Client: An arginine sits just past a helix at this site, leading into a glycine-rich loop. The protein is an ABM domain-containing protein from Bacillales, and I have a 94-residue minibinder designed against it.

The target is: MLVVTNTLKIKEGHAEAIAQRFGASNGVQDMPGFVRMEVWHGSPKDGAEELKICTVWENEEAFKGWTSSDAFRQSHRGAGGNEAILGATLDKYELLVSRTPGE

The starting design is: SPAEEDKPASPAFTRVIIITLAYVATKFYEDSPEFKRKMEKVLKKVAKANVTRRVMRRFANDAIDAMFEGNLKGDAEKAMKKVEKALKELLAAQ

Predicted structure:
């Protein structure tokens, strides 16, 4: 499985409000091959906060299906206006092991 | 607000647009070093532009649409030509 992370550097005090926007439904959970999405809030560092948006996909083709979707396009149009976002970095990983309680 | 869109695009407003466009370029064109290099040059010019929020947002939307279409059609060169056309329109509005 493919793991994609989007790591946001955010002006201190703004991370929770931005995280709530990712908690709102945007259609990603209905995409073919979607496994799960989580938003992680990191400890403050150098006067900024970190959010990590973690999405898990069955394969690369599923992720490309999402990034090629109209839902993805609409979520990225009109991007100006959230001046609290200071940076964004994308990383990809192969998920080798996953365990949940009772497995 | 509508009145906010006629105000000058601040450096902070423009930075968010640059971050978003660079992120989308990475998602769609990570296998094209030429696209990334050209996009960096485009975004450096955008960072220096003196335009309204309305003009900057129009550029951002046109660039998103161009990159989206190029990703769907597998045509990075056409996408960059459309981004560069949008940049010319932005610079002409200064």
């Amino acid at each position: 499985m493919l793991v994609v992370t989007n790591t946001l550097k955010i002006k201190e005090g703004h991370a929770e409000a931005i995280a709530q926007r990712f908690g709102a439904s945007n259609g990603v959970q209905d995409m073919p091959g979607f496994v799960r999405m989580e938003v992680w809030h990191g400890s403050p560092k150098d006067g900024a906060e970190e959010l990590k948006i973690c999405t898990v996909w069955e394969n690369e083709e599923a992720f490309k299906g999402w990034t090629s979707s109209d839902a993805f396009r609409q979520s990225h149009r009109g991007a100006g206006g959230n001046e609290a976002i200071l940076g964004a970095t994308l990383d990809k990983y192969e998920l080798l092991v996953s365990r949940t309680p009772g497995e | 607000s509508p009145a906010e869109e006629d105000k000058p695009a601040s450096p902070a407003f423009t930075r968010v647009i640059i971050i978003t466009l660079a992120y989308v370029a990475t998602k769609f064109y990570e296998d094209s070093p030429e696209f990334k290099r050209k996009m960096e040059k485009v975004l450096k010019k955008v960072a220096k532009a003196n335009v309204t929020r309305r003009v900057m947002r129009r550029f951002a939307n046109d660039a998103i649409d161009a990159m989206f279409e190029g990703n769907l059609k597998g045509d990075a060169e056409k996408a960059m030509k459309k981004v560069e056309k949008a940049l010319k329109e932005l610079l002409a509005a200064q």

Consultant: That is the target's Arg77. The binder's helix 4 lies along it and the preceding helix, while helix 2 follows the loop and the strand beyond. Every structure and effect on binding here comes from a computed prediction, with nothing measured. Each trial alters the running best and is compared with it, and only changes that rank better are carried forward.

Client: What happens with R57W, in helix 4?

Consultant: It ranks worse. The binder's Arg57 rests against target Gly78 and hydrogen-bonds to its backbone. With tryptophan, the binder has no reliable placement, so the cause is uncertain. A rigid ring may be unable to reach the backbone as flexible arginine does.

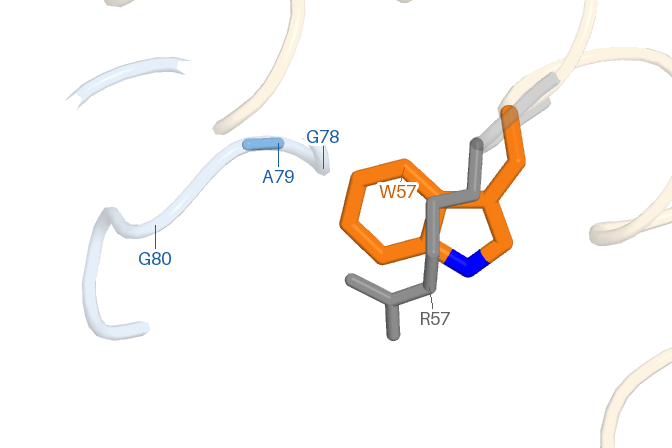
R57W beside target Gly78, Ala79 and Gly80, with the old side chain gray, the new one orange and target residues blue. Dashes in these pictures mark polar contacts in a single prediction; only those that persist from model to model count as bonds in the text.

Client: And N71H, farther along that helix?

Consultant: Computed binding goes up, and His71 joins the running best. Asparagine hydrogen-bonds to target Ser68, whereas histidine bonds to both Thr67 and Ser68. Its ring nitrogens seem well suited to this polar end of the target helix.

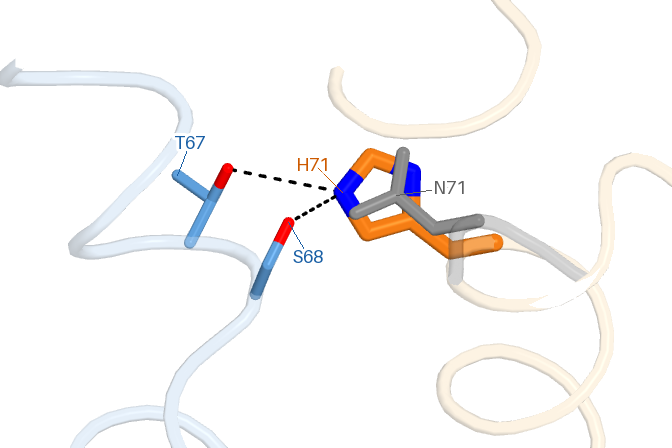
N71H with target Thr67 and Ser68.

Client: What about I19N, in helix 2?

Consultant: That is a large predicted loss. The binder's Ile19 lies against target Ile85, Leu86, Gly87 and Ala88, where the loop becomes a strand. The asparagine variant cannot be placed with confidence. Burying a polar amide on this largely nonpolar patch is probably costly.

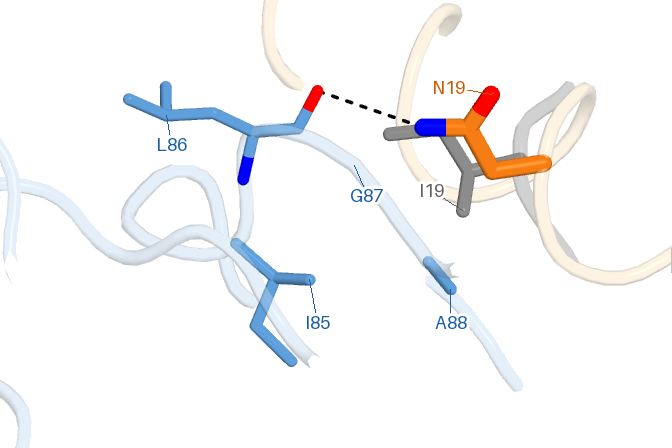
I19N with target Ile85 through Ala88.

Client: How does F68Q fare?

Consultant: It makes a poorer predicted binder. Phe68, in the binder's helix 4, covers target Ser68, Ser69 and Arg73. Glutamine leaves the binding arrangement uncertain, perhaps because it lacks the broad, flat face that phenylalanine lays on those residues.

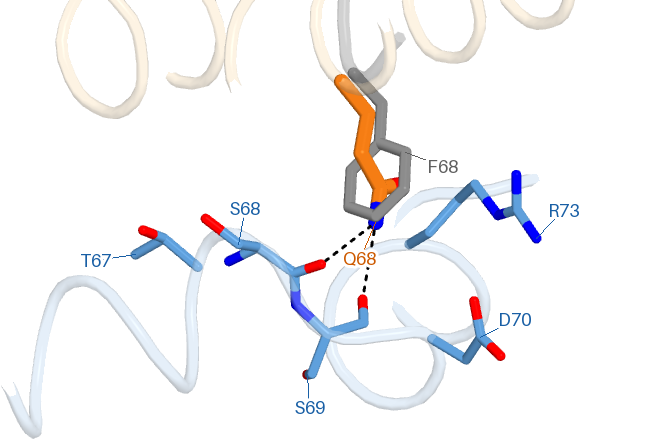
F68Q near target Ser68, Ser69 and Arg73.

Client: What does V16A do?

Consultant: It ranks better and is kept. In the running best, Val16 of helix 2 touches target Gly80, while alanine meets Gly81 and Asn82. The binder's Ile17 gains target Gly81 and its Ile64 gains target Arg77, though some other loop contacts disappear. A smaller side chain may let the loop settle more comfortably against the helix.

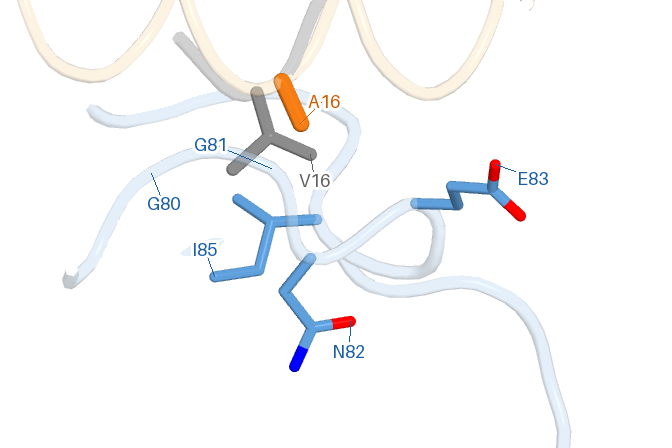
V16A with target Gly80, Gly81 and Asn82.

Client: How about N61Y, in helix 4?

Consultant: Computed binding goes down. The binder's Asn61 touches target Arg77 and hydrogen-bonds to the Gly78 backbone. Tyrosine bonds to Arg77 instead, and the binder's Ile64 and Asp65 lose their packing against that arginine. The short amide probably fits here without disturbing its neighbours.

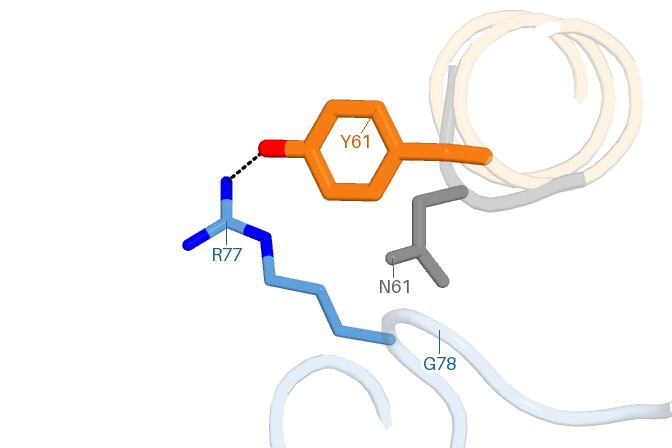
N61Y beside target Arg77 and Gly78.

Client: And I19Y?

Consultant: It ranks far worse. Isoleucine's fit against target Ile85 through Ala88 gives way to a complex too uncertain to interpret. Since a small amide and a large aromatic both fare badly, the patch seems to need a compact, nonpolar side chain.

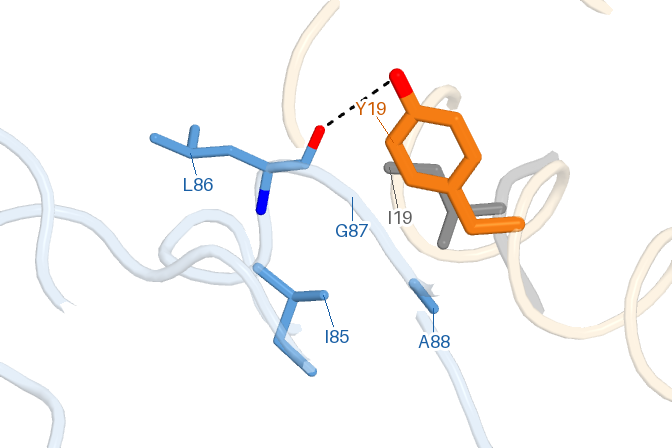
I19Y with target Ile85 through Ala88.

Client: What comes of A16N?

Consultant: The change is predicted to be harmful. Asparagine keeps alanine's contacts and adds hydrogen bonds to the backbone of target Gly81, Asn82 and Ile85. However, the binder's Ile17 loses target Gly81, and its Ile19 loses target Ile85. The new bonds may not repay the lost packing and the cost of stripping water from an amide.

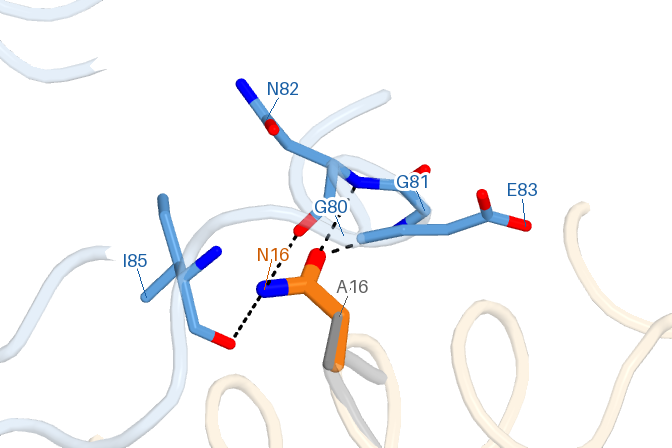
A16N near target Gly81, Asn82 and Ile85.

Client: What about I64H, in helix 4?

Consultant: The ranking is about the same, so isoleucine stays. Both side chains touch target His76 and Arg77, so histidine reaches nothing new. The binder's Arg57 loses a hydrogen bond to the target's Gly80 backbone, at no evident cost.

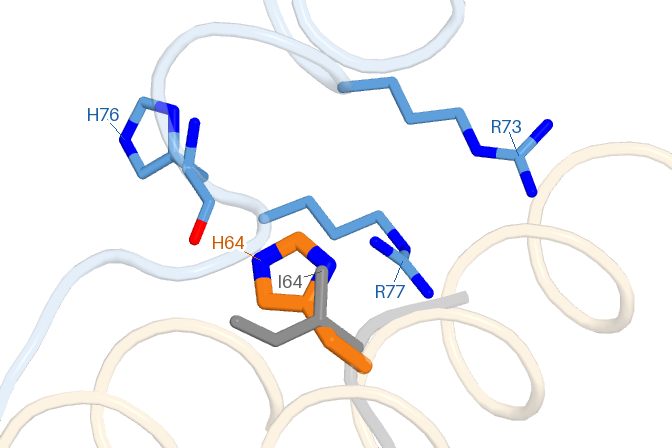
I64H with target Arg73, His76 and Arg77.

Client: How does A16K do?

Consultant: It is a predicted loss. Lysine trades alanine's contacts with target Gly81 and Asn82 for Ala79 and Glu83, bonding to the Ala79 backbone. The binder's Phe13 and Ile17 also lose glycine contacts and pick up target Ala79. Valine, asparagine and lysine all trail alanine, which suggests that the loop prefers something small here.

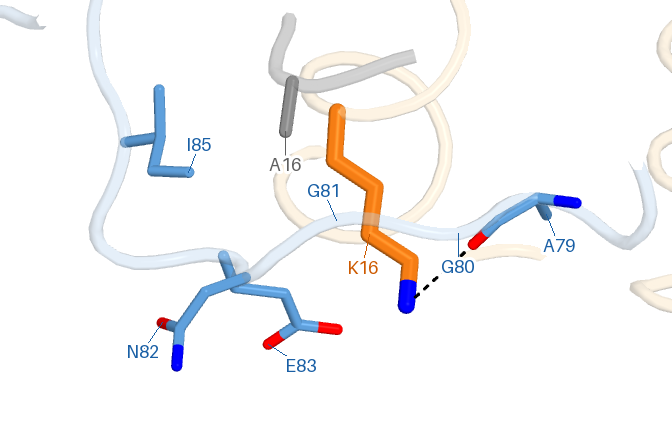
A16K along target Ala79 through Glu83.

Client: And H71R?

Consultant: This variant ranks worse. Arginine hydrogen-bonds to target Thr67 and Ser68 just as histidine does, so those bonds don't explain the difference. The binder's Leu72 loses target Ser68 and its Ile17 loses target Gly81, so the longer side chain may shift how the binder sits.

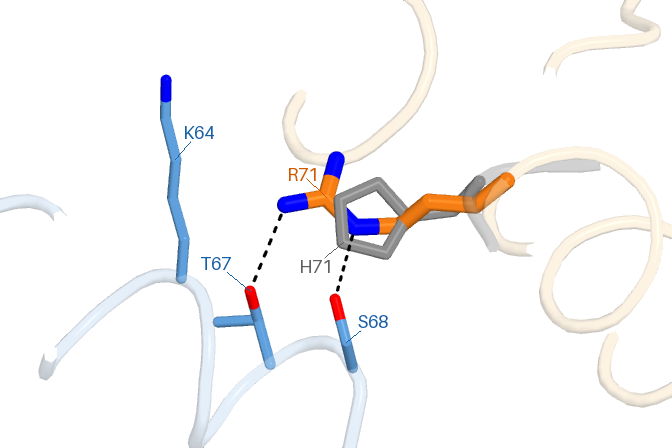
H71R near target Lys64, Thr67 and Ser68.

Client: What happens with I64F?

Consultant: It brings a large predicted gain and enters the running best. Isoleucine touches target His76 and Arg77, and phenylalanine extends that to Phe72 and Arg73. Some contacts go, including the salt bridge from binder Asp65 to target Arg73. The large nonpolar ring probably outweighs them by spanning neighbouring turns of the target helix, which the smaller, more polar histidine does not.

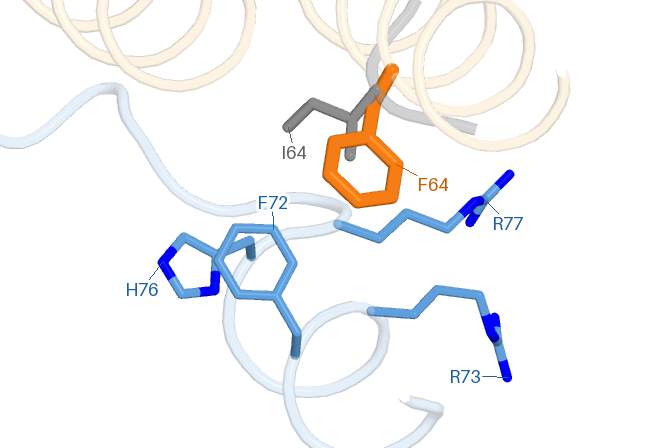
I64F with target Phe72, Arg73, His76 and Arg77.

Client: What does T26I do, in helix 2?

Consultant: Computed binding holds steady, and Thr26 remains. Either side chain leans on target Leu90, so replacing the hydroxyl with more hydrocarbon appears to add little.

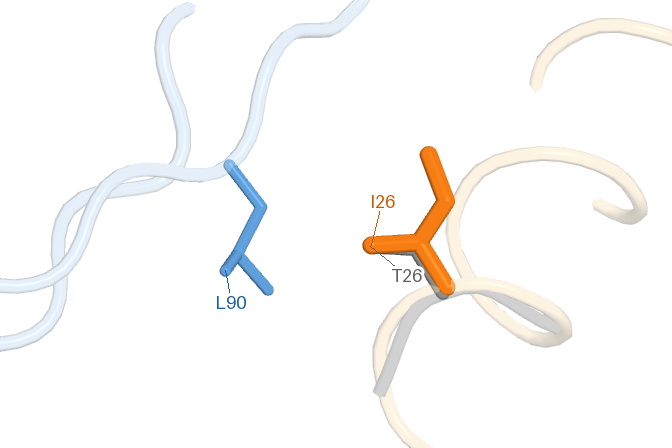
T26I beside target Leu90.

Client: How about E30D, in the loop after that helix?

Consultant: It is predicted to be harmless but no help, so Glu30 stays. Glutamate forms a salt bridge with target Lys92, which the shorter aspartate scarcely reaches. That bridge seems to contribute little, as is common for charge pairs exposed to water.

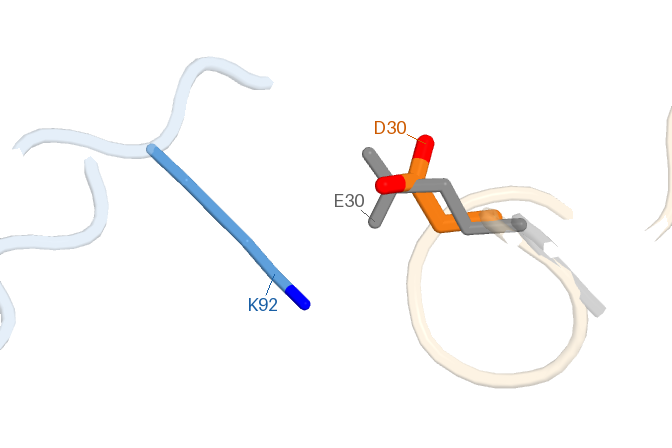
E30D beside target Lys92.

Client: And K27V, in helix 2?

Consultant: The result is a better predicted binder, which becomes the running best. Lysine lies against target Phe63, Phe72 and Leu90, while valine touches Thr67 and Leu90. The benefit may come from taking a charge out of nonpolar surroundings.

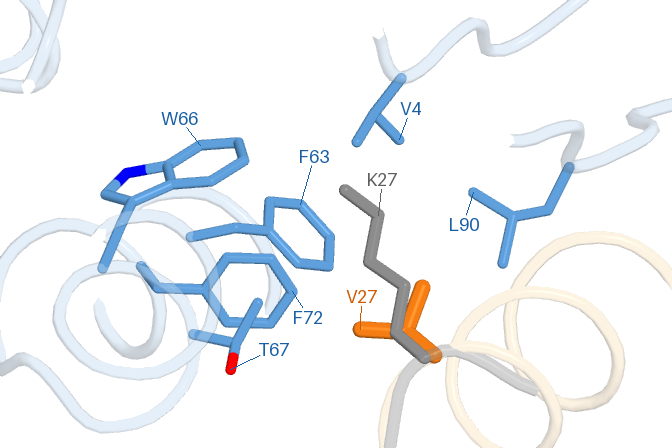
K27V among target Phe63, Thr67, Phe72 and Leu90.

Client: How does T20W fare?

Consultant: It ranks about level, so Thr20 is retained in helix 2. Tryptophan keeps threonine's contacts with target Ala79 and Gly80 and adds His76 and Arg77. The contacts don't explain why that wider reach brings no gain.

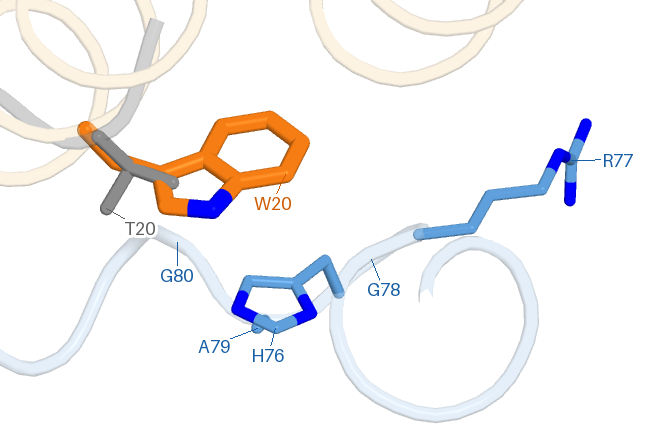
T20W along target His76 through Gly80.

Client: What about V27I?

Consultant: Predicted binding is essentially unchanged, and valine stays. Isoleucine adds target Phe72 to Thr67 and Leu90, while the binder's Thr20 loses target Gly80. Either branched nonpolar side chain appears to serve.

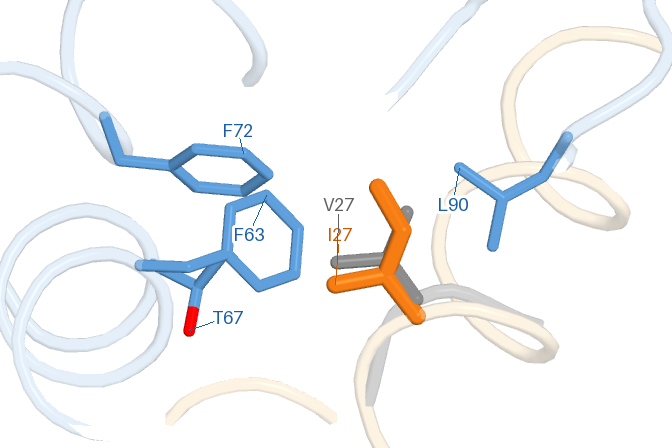
V27I with target Thr67, Phe72 and Leu90.

Client: And F28L, next door?

Consultant: There is no real predicted gain or loss, so Phe28 remains. Leucine keeps target Phe72 but lets go of Thr67. Meanwhile the binder's Val27 and Phe68 reach target Phe72, and its Val24 meets target His76, possibly compensating for the missing ring.

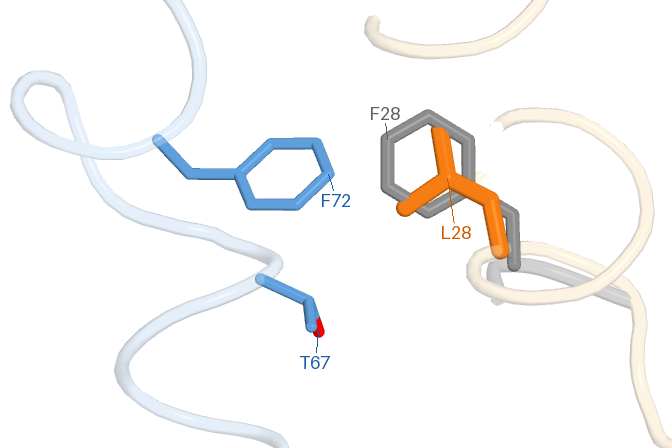
F28L beside target Thr67 and Phe72.

Client: Which design ranks best overall?

Consultant: The one carrying V16A, K27V, I64F and N71H. It ranks far better than the start, and its interface is predicted with confidence.

Its sequence is: SPAEEDKPASPAFTRAIIITLAYVATVFYEDSPEFKRKMEKVLKKVAKANVTRRVMRRFANDAFDAMFEGHLKGDAEKAMKKVEKALKELLAAQ

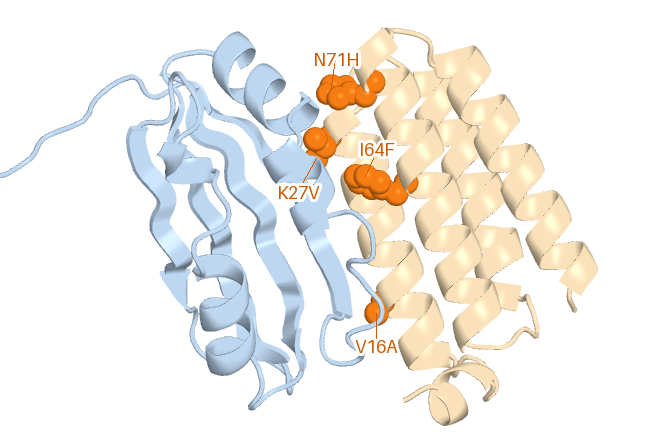
The whole final complex, with the target pale blue, the binder pale orange and side chains that differ from the start as orange spheres.

Client: So what does this target want from a binder?

Consultant: On the binder's helix 2, the predictions favor isoleucine at 19 against target Ile85 through Ala88, a small alanine at 16 beside the glycine-rich loop, and valine or isoleucine at 27 near target Leu90. On helix 4, they favor phenylalanines at 64 and 68 around target Arg73, histidine at 71 for target Thr67 and Ser68, and asparagine at 61 for the target's Gly78 backbone. Binder positions 20, 26, 28 and 30 tolerate the alternatives tried.

Above all, the predictions argue against asparagine or tyrosine at binder position 19. They also disfavor larger side chains at 16, lysine at 27, bulky aromatics at 57 and 61, glutamine at 68 and arginine at 71. Well-fitted packing tends to count for more here than hydrogen bonds gained at its expense.